Mutations in a minibinder against ribosomal protein uL10

The target is large ribosomal subunit protein uL10 from Bacteroidota.

Target sequence: MKTKEDKNQIIAELTEMLKEQNIVYLADIQGLNAEETSNFRRMCFKRNVKLQMVKNTLLKRAFENSGKDFSQFIPELKGSSAIMLSEIAKDPAVIIKEFRKKGNKPTLKGAALLTEEMIVIGDDQLDFLANIKSKEELVADVVLALKSSVVKVASALQTIVDKDAA

Starting binder: HLSPKEKTIILFEGLVRKINATMSGFEELLGGAKERQRRRPSDDTANLIAVIEESLAVLATRRSELEQWIFANRQ

The predicted pose of the binder on its target:
């Protein structure tokens, strides 16, 4: 049982963490037993992902106090929620995918990648997040694909044209 | 005045259009290459078909990545 003062300190600590971090995931941890929870914490620790399992009402207050736009996370604060804080955008998604190799939990509620100005909602975004590219990487890959495809097709076509002319 | 996010969406939409135009040209070329292969089979035509199909798959993947980013970043 936590006092009003204890709750306010938790909110303040969470708010400060949210102000300092640019990569925040919200996960659904409902149904994890104690062993599963311990294993999930250990996986997060190995990848330097901070895991906080806190009541939804305290999380809501921390999101509202953060000065950042977490409004899309607020409707997802149902059941048992945890936040995952990381310096590497894909790592929380990778952890969730790895843990789910042995079960159907936890699920992704959403992720905020604030340096990319990106917020995604829903567990169907998990594979995207695990393979996420920066904006710069994505543009470079598109340009390379366009250029290399044209060169390869043109080369193969030129071979046919050269033989027809002969 | 556009935000950095809105500017990126416009850029990515432009890249999607470029991919679509390139894929459309490749699809037309593929149709011709397949007809040529039916009429006069050759290893060179088979290779052209394979290269076009591989290129279409790569471009479709890059397009999907751009579209996922755009979807995730629209309000």
């Amino acid at each position: 049982m936590k006092t009003k003062e204890d709750k306010n300190q938790i909110i303040a600590e969470l708010t400060e963490m949210l102000k300092e971090q640019n990569i925040v995931y919200l996960a659904d941890i409902q149904g994890l037993n104690a062993e599963e929870t311990s294993n999930f914490r250990r996986m997060c620790f190995k990848r330097n992902v901070k895991l906080q399992m806190v009541k939804n009402t305290l999380l809501k207050r921390a999101f509202e106090n953060s000065g950042k736009d977490f409004s899309q996370f607020i409707p997802e604060l149902k059941g048992s929620s945890a936040i995952m804080l990381s310096e590497i955008a894909k790592d929380p998604a990778v952890i969730i995918k790895e843990f789910r190799k042995k079960g159907n939990k936890p699920t992704l509620k959403g992720a905020a990648l604030l340096t990319e100005e990106m917020i995604v909602i829903g567990d169907d975004q998990l594979d995207f997040l695990a393979n996420i590219k920066s904006k710069e990487e994505l543009v470079a890959d598109v340009v390379l694909a366009l250029k290399s495809s044209v060169v390869k097709v043109a080369s193969a076509l030129q071979t046919i044209v050269d033989k027809d002319a002969a | 005045h556009l935000s950095p996010k809105e500017k990126t969406i416009i850029l990515f939409e432009g890249l999607v259009r470029k991919i679509n135009a390139t894929m459309s040209g490749f699809e037309e070329l593929l149709g011709g290459a397949k007809e040529r292969q039916r009429r006069r089979p050759s290893d060179d035509t088979a290779n052209l078909i394979a290269v076009i199909e591989e290129s279409l798959a790569v471009l479709a993947t890059r397009r999907s990545e751009l579209e996922q980013w755009i979807f995730a970043n629209r309000q």

All structures and outcomes here are computed predictions, and none has been tested by experiment.

1. Introduced into the binder, P4V, K5R and S55N give a predicted affinity that is conserved. In the first helix, Val4 grazes target Glu117 and Lys135, while Arg5 keeps the lysine's contact with Glu117 and adds a backbone hydrogen bond. In the second helix, Asn55 meets target Ser149 as serine did. The starting binder remains the reference, the design against which mutants are compared. (Residues numbered above 100 are the target's, and the rest the binder's.)

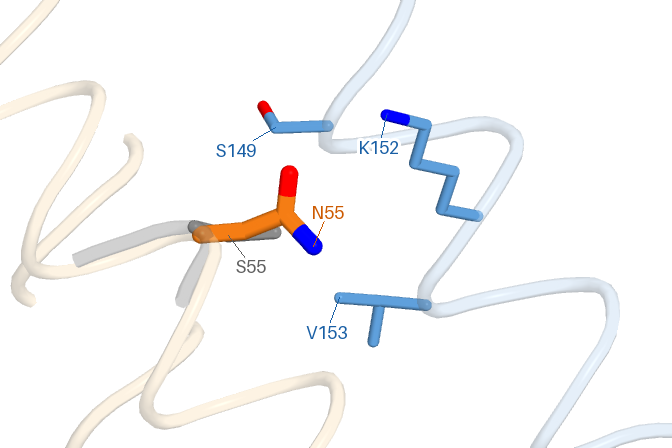
S55N beside target Ser149, Lys152 and Val153, with the old side chain in gray, the new one in orange and target residues in blue. These views use one predicted model apiece and draw its polar contacts as dashes; the description keeps to bonds found in a majority of the models.

2. Once P4V, K18Q and V51I are made, the modelled interaction is preserved as in the reference. Gln18 takes over the lysine's contact with target Leu146, and Ile51 lies against Lys152 and Val153 just as valine did, its extra carbon finding no new partner. Val4 again makes only glancing contact.

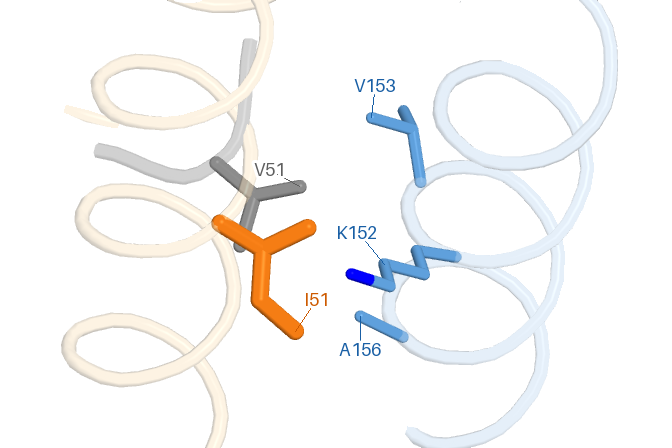
V51I with target Lys152, Val153 and Ala156.

3. In the mutant carrying V58L, R62N and F71H, binding is predicted to be essentially unaffected. Leu58 sits more firmly on target Ala145. Asn62 removes a positive charge from beside target Lys133, but the shorter side chain leaves Asp141 and Ala145, retaining Val142. Gains and losses may cancel. Position 71 has no lasting contact as either residue.

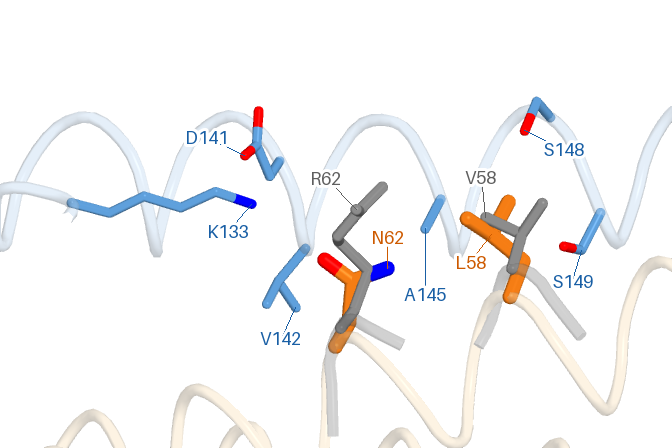
R62N and V58L near target Lys133, Asp141, Val142 and Ala145.

4. Against the target, P4V alone makes for an unchanged binder in the prediction. Pro4, near the start of the first helix, has no steady partner, and valine only brushes target Glu117 and Lys135, apparently too lightly to matter.

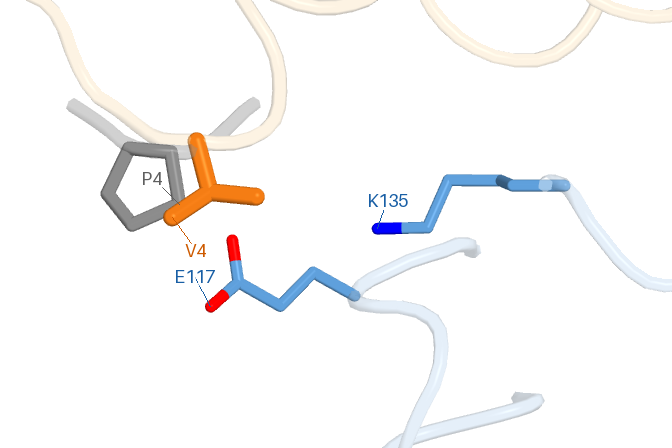
P4V with target Glu117 and Lys135.

5. Together, T8G, V51A and E65Q give a computed affinity that is about the same. Gly8 nearly loses target Lys135, Ala51 keeps Lys152 but not Val153, and neutral Gln65 gives up the salt bridge to Lys133. A new bridge between binder Glu54 and target Lys152 may compensate, or the lost contacts may simply contribute little.

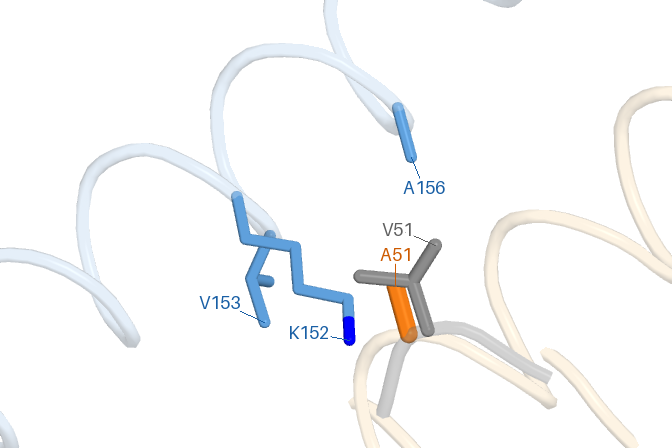
V51A with target Lys152, Val153 and Ala156.

6. Once F26A, R36A and W69K are made, the predicted interaction is undermined. Alanine cannot replace the Phe26 ring against target Ser149, Val150 and Val153, nor the Arg36 salt bridge to Asp164. Lys69 trades the tryptophan's contact with Met118 for a salt bridge to Glu116, a hydrogen bond to the Lys133 backbone and contact with Leu138. These gains seem not to repay the losses, though no single mutation can be blamed.

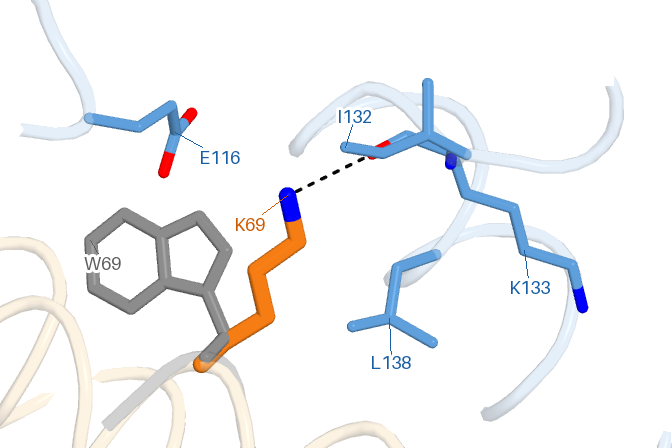
W69K, with the old binder overlaid on the new pose, near target Glu116, Ile132, Lys133 and Leu138.

7. Under I19V, N47L and L66A, interaction with the target is expected to hold steady. Val19 keeps target Leu146 but loses Val142, Ala66 withdraws from Leu138 and Val142, and Leu47 finds no partner. Neighbours may cover for the smaller side chains: binder Leu15 now reaches Val139, Leu29 reaches Leu157 and Trp69 reaches Leu138.

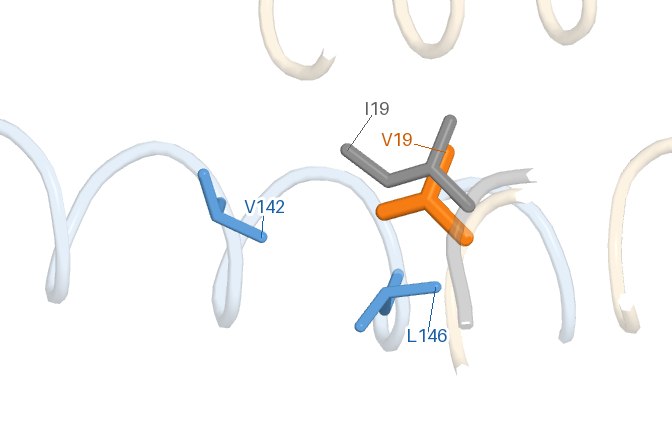
I19V with target Val142 and Leu146.

8. K18Q by itself makes for a binder of much the same predicted strength. The contact with target Leu146 fades to a light touch, suggesting that neither this contact nor the lysine's charge matters much.

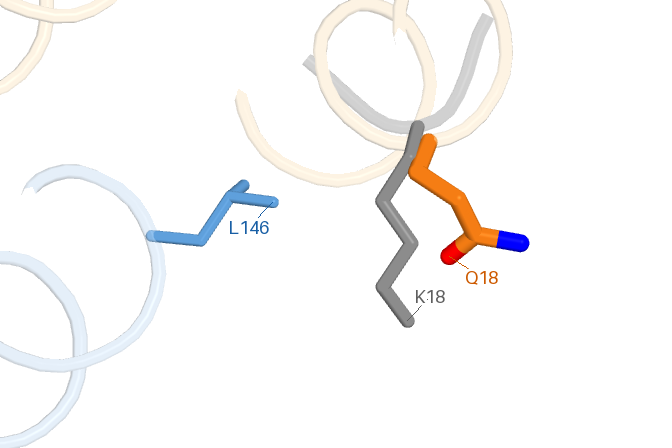
K18Q beside target Leu146.

9. Introduced alone, S55N leaves the modelled affinity about where it was. One small polar residue replaces another against target Ser149, and binder Val51 gains Ala156 without evident benefit.

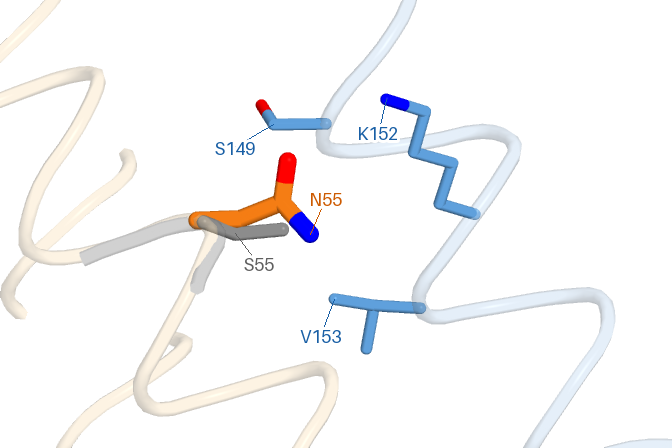
S55N with target Ser149, Lys152 and Val153.

10. With F26N, T45V and E65D in place, the computed interaction is preserved. Asn26 exchanges the ring's nonpolar contacts for a hydrogen bond to target Ser149, Val45 settles against Ile160, and Asp65 retains the salt bridge to Lys133. The ring is therefore dispensable in this combination, perhaps because the new contacts make up for it. The starting binder is still the reference.

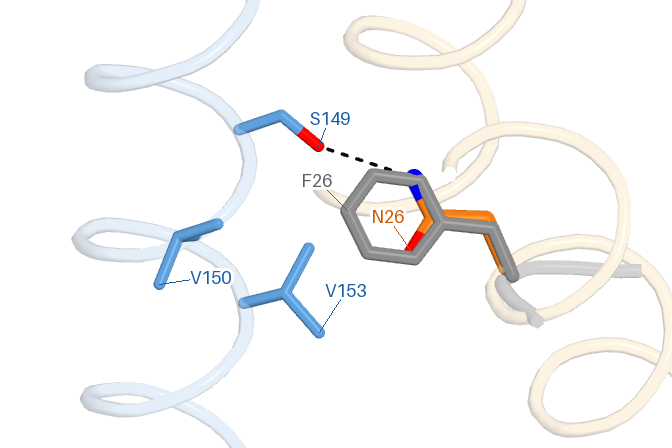
F26N with target Ser149, Val150 and Val153.

11. Under K5R, S55N and N73L, binding is predicted to be strongly favoured. Arg5 and Asn55 repeat their contacts from mutant 1. Near the end of the second helix, Asn73 touched target Met118; Leu73 lies against both Met118 and Glu116, and binder Trp69 gains Ile132 and Leu138. Leucine plausibly suits the methionine better than a polar amide does. Since the other two mutations brought no gain in mutant 1, N73L is the likeliest cause, although it is not tested alone. All three are carried forward in the new reference.

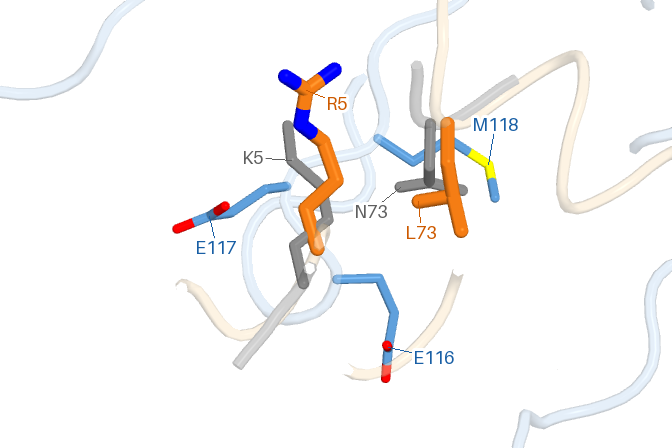
N73L and K5R with target Glu116, Glu117 and Met118.

12. R62M makes for a binder predicted to match the new reference. Methionine keeps the arginine's contacts with target Asp141, Val142 and Ala145 and removes the like charge near Lys133, while binder Glu65 sits less closely against that lysine. The repulsion seems to cost little.

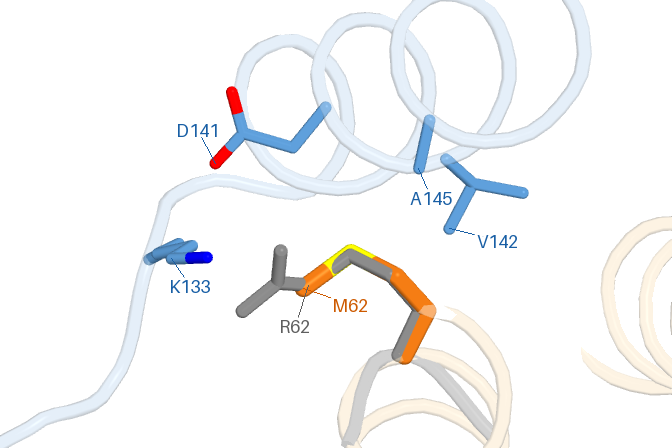
R62M with target Lys133, Asp141, Val142 and Ala145.

13. Introduced together, F12S, I19L and L73R give a predicted affinity that is severely compromised. Ser12 loses the ring's hold on target Lys135 and Leu138, whereas Leu19 preserves the isoleucine's contacts. Arg73 still meets Met118, and adds a salt bridge to Glu117 and a hydrogen bond to the Glu116 backbone. Losing nonpolar side chains at 12 and 73 probably outweighs these polar bonds, but their shares cannot be separated.

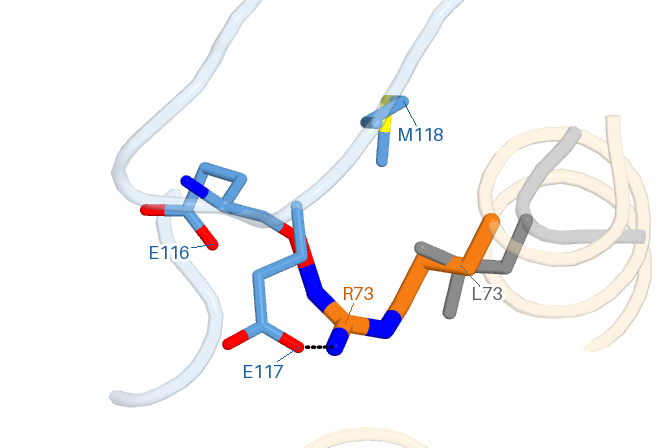
L73R with target Glu116, Glu117 and Met118.

14. Once L48N, L59P and L66M are made, the modelled interaction is weakened. Asn48 puts an amide against nonpolar target Ala156 and Ile160, trading Leu157 for Thr159. Pro59 loses Leu146 and, lacking a backbone NH, may distort the second helix; binder Val51 also slips off Lys152 and Val153. Met66 keeps the leucine's partners and adds Val139, so the other two mutations are the likelier culprits.

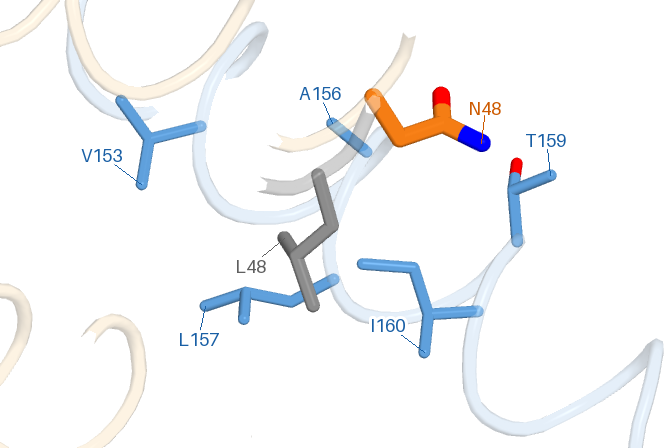
L48N with target Val153, Ala156, Leu157, Thr159 and Ile160.

15. Under P4V, made on the current reference, binding is expected to be favoured. Pro4 already rests against target Glu117 here, and valine extends the contact to Glu116. The same mutation was neutral in mutant 4, so its value depends on context, perhaps because Arg5 and Leu73 now hold this end of the binder against the same target segment. Val4 is kept, and this mutant becomes the reference.

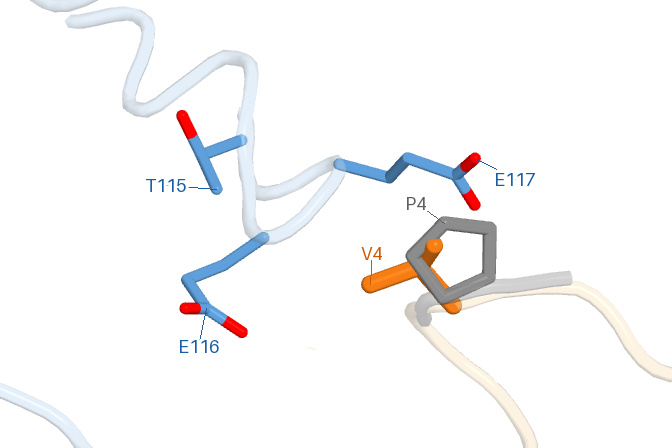
P4V with target Thr115, Glu116 and Glu117.

16. S3K, K18I and V51K make for a binder of essentially unchanged predicted affinity. Lys3, in the opening loop, skims target Glu117 as serine did. Ile18 contacts Leu146 more fully, while Lys51 keeps Ala156 but leaves Lys152 and Val153. Position 51 again appears permissive, and the reference stands.

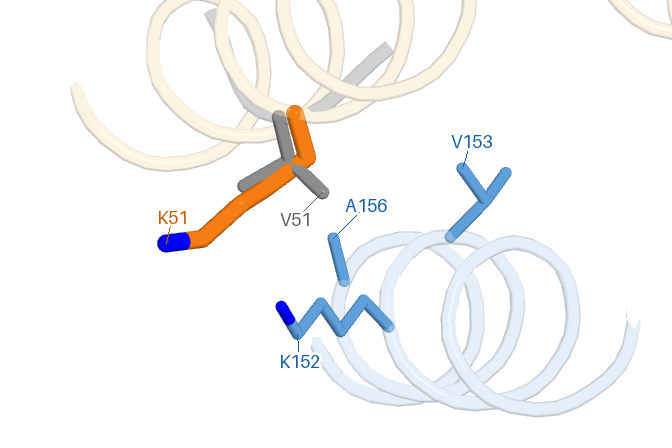
V51K with target Lys152, Val153 and Ala156.

17. Introduced into the binder, V4P, N55G and A72F lower the computed affinity. Pro4 loses target Glu116 and only grazes Glu117, and binder Arg5 loses its backbone hydrogen bond. Gly55 hardly reaches Ser149 and may loosen the helix. Phe72 adds Val120 and Gln125 to the alanine's partners, Met118 and Phe128, without rescuing the mutant. Undoing the beneficial P4V could explain the decline, though the others may contribute.

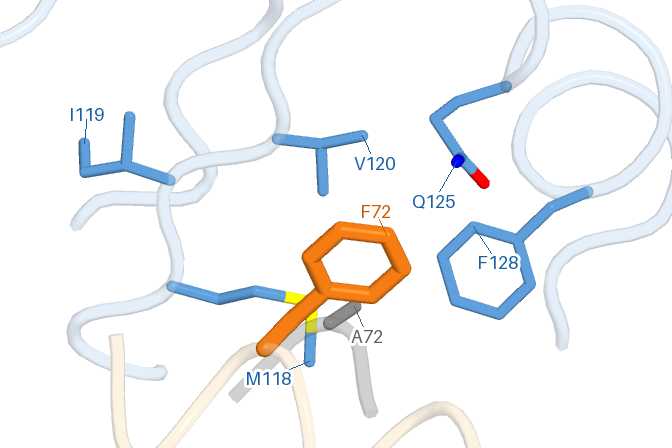
A72F with target Met118, Val120, Gln125 and Phe128.

The best design is mutant 15, which carries P4V, K5R, S55N and N73L and is predicted to bind far better than the starting binder.

Final binder: HLSVREKTIILFEGLVRKINATMSGFEELLGGAKERQRRRPSDDTANLIAVIEENLAVLATRRSELEQWIFALRQ

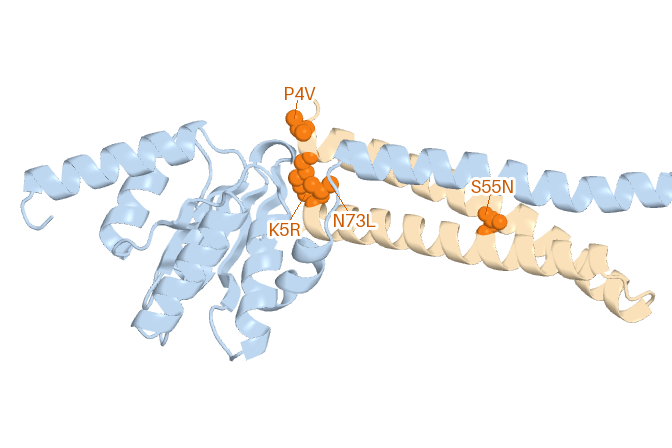
The final complex, with the target in pale blue, the binder in pale orange and the side chains that differ from the start as orange spheres.

The predictions favour a binder that lays nonpolar side chains along the target's helical surface from Leu138 to Ile160. Binder Phe12, Leu15, Ile19, Phe26, Leu48, Ile52, Leu59 and Leu66 cover it, although 19, 26 and 66 accept smaller residues in some combinations. Salt bridges from binder Arg36 to target Asp164 and Asp44 to Lys163 flank one end, with their individual worth untested.

The predicted gains arise around target Glu116, Glu117 and Met118. The favoured arrangement there is leucine at binder position 73 and tryptophan at 69, together with valine at 4 and an Arg5 that makes a backbone hydrogen bond to Glu117. Positions 18, 51, 62 and 65 tolerate varied side chains.

On evidence from combined mutations, the predictions argue against polar replacements at 12, 48, 69 and 73, even where these form new salt bridges, and against proline or glycine midway along the second helix. A mutation that is neutral at first may deserve another test once its neighbours have changed.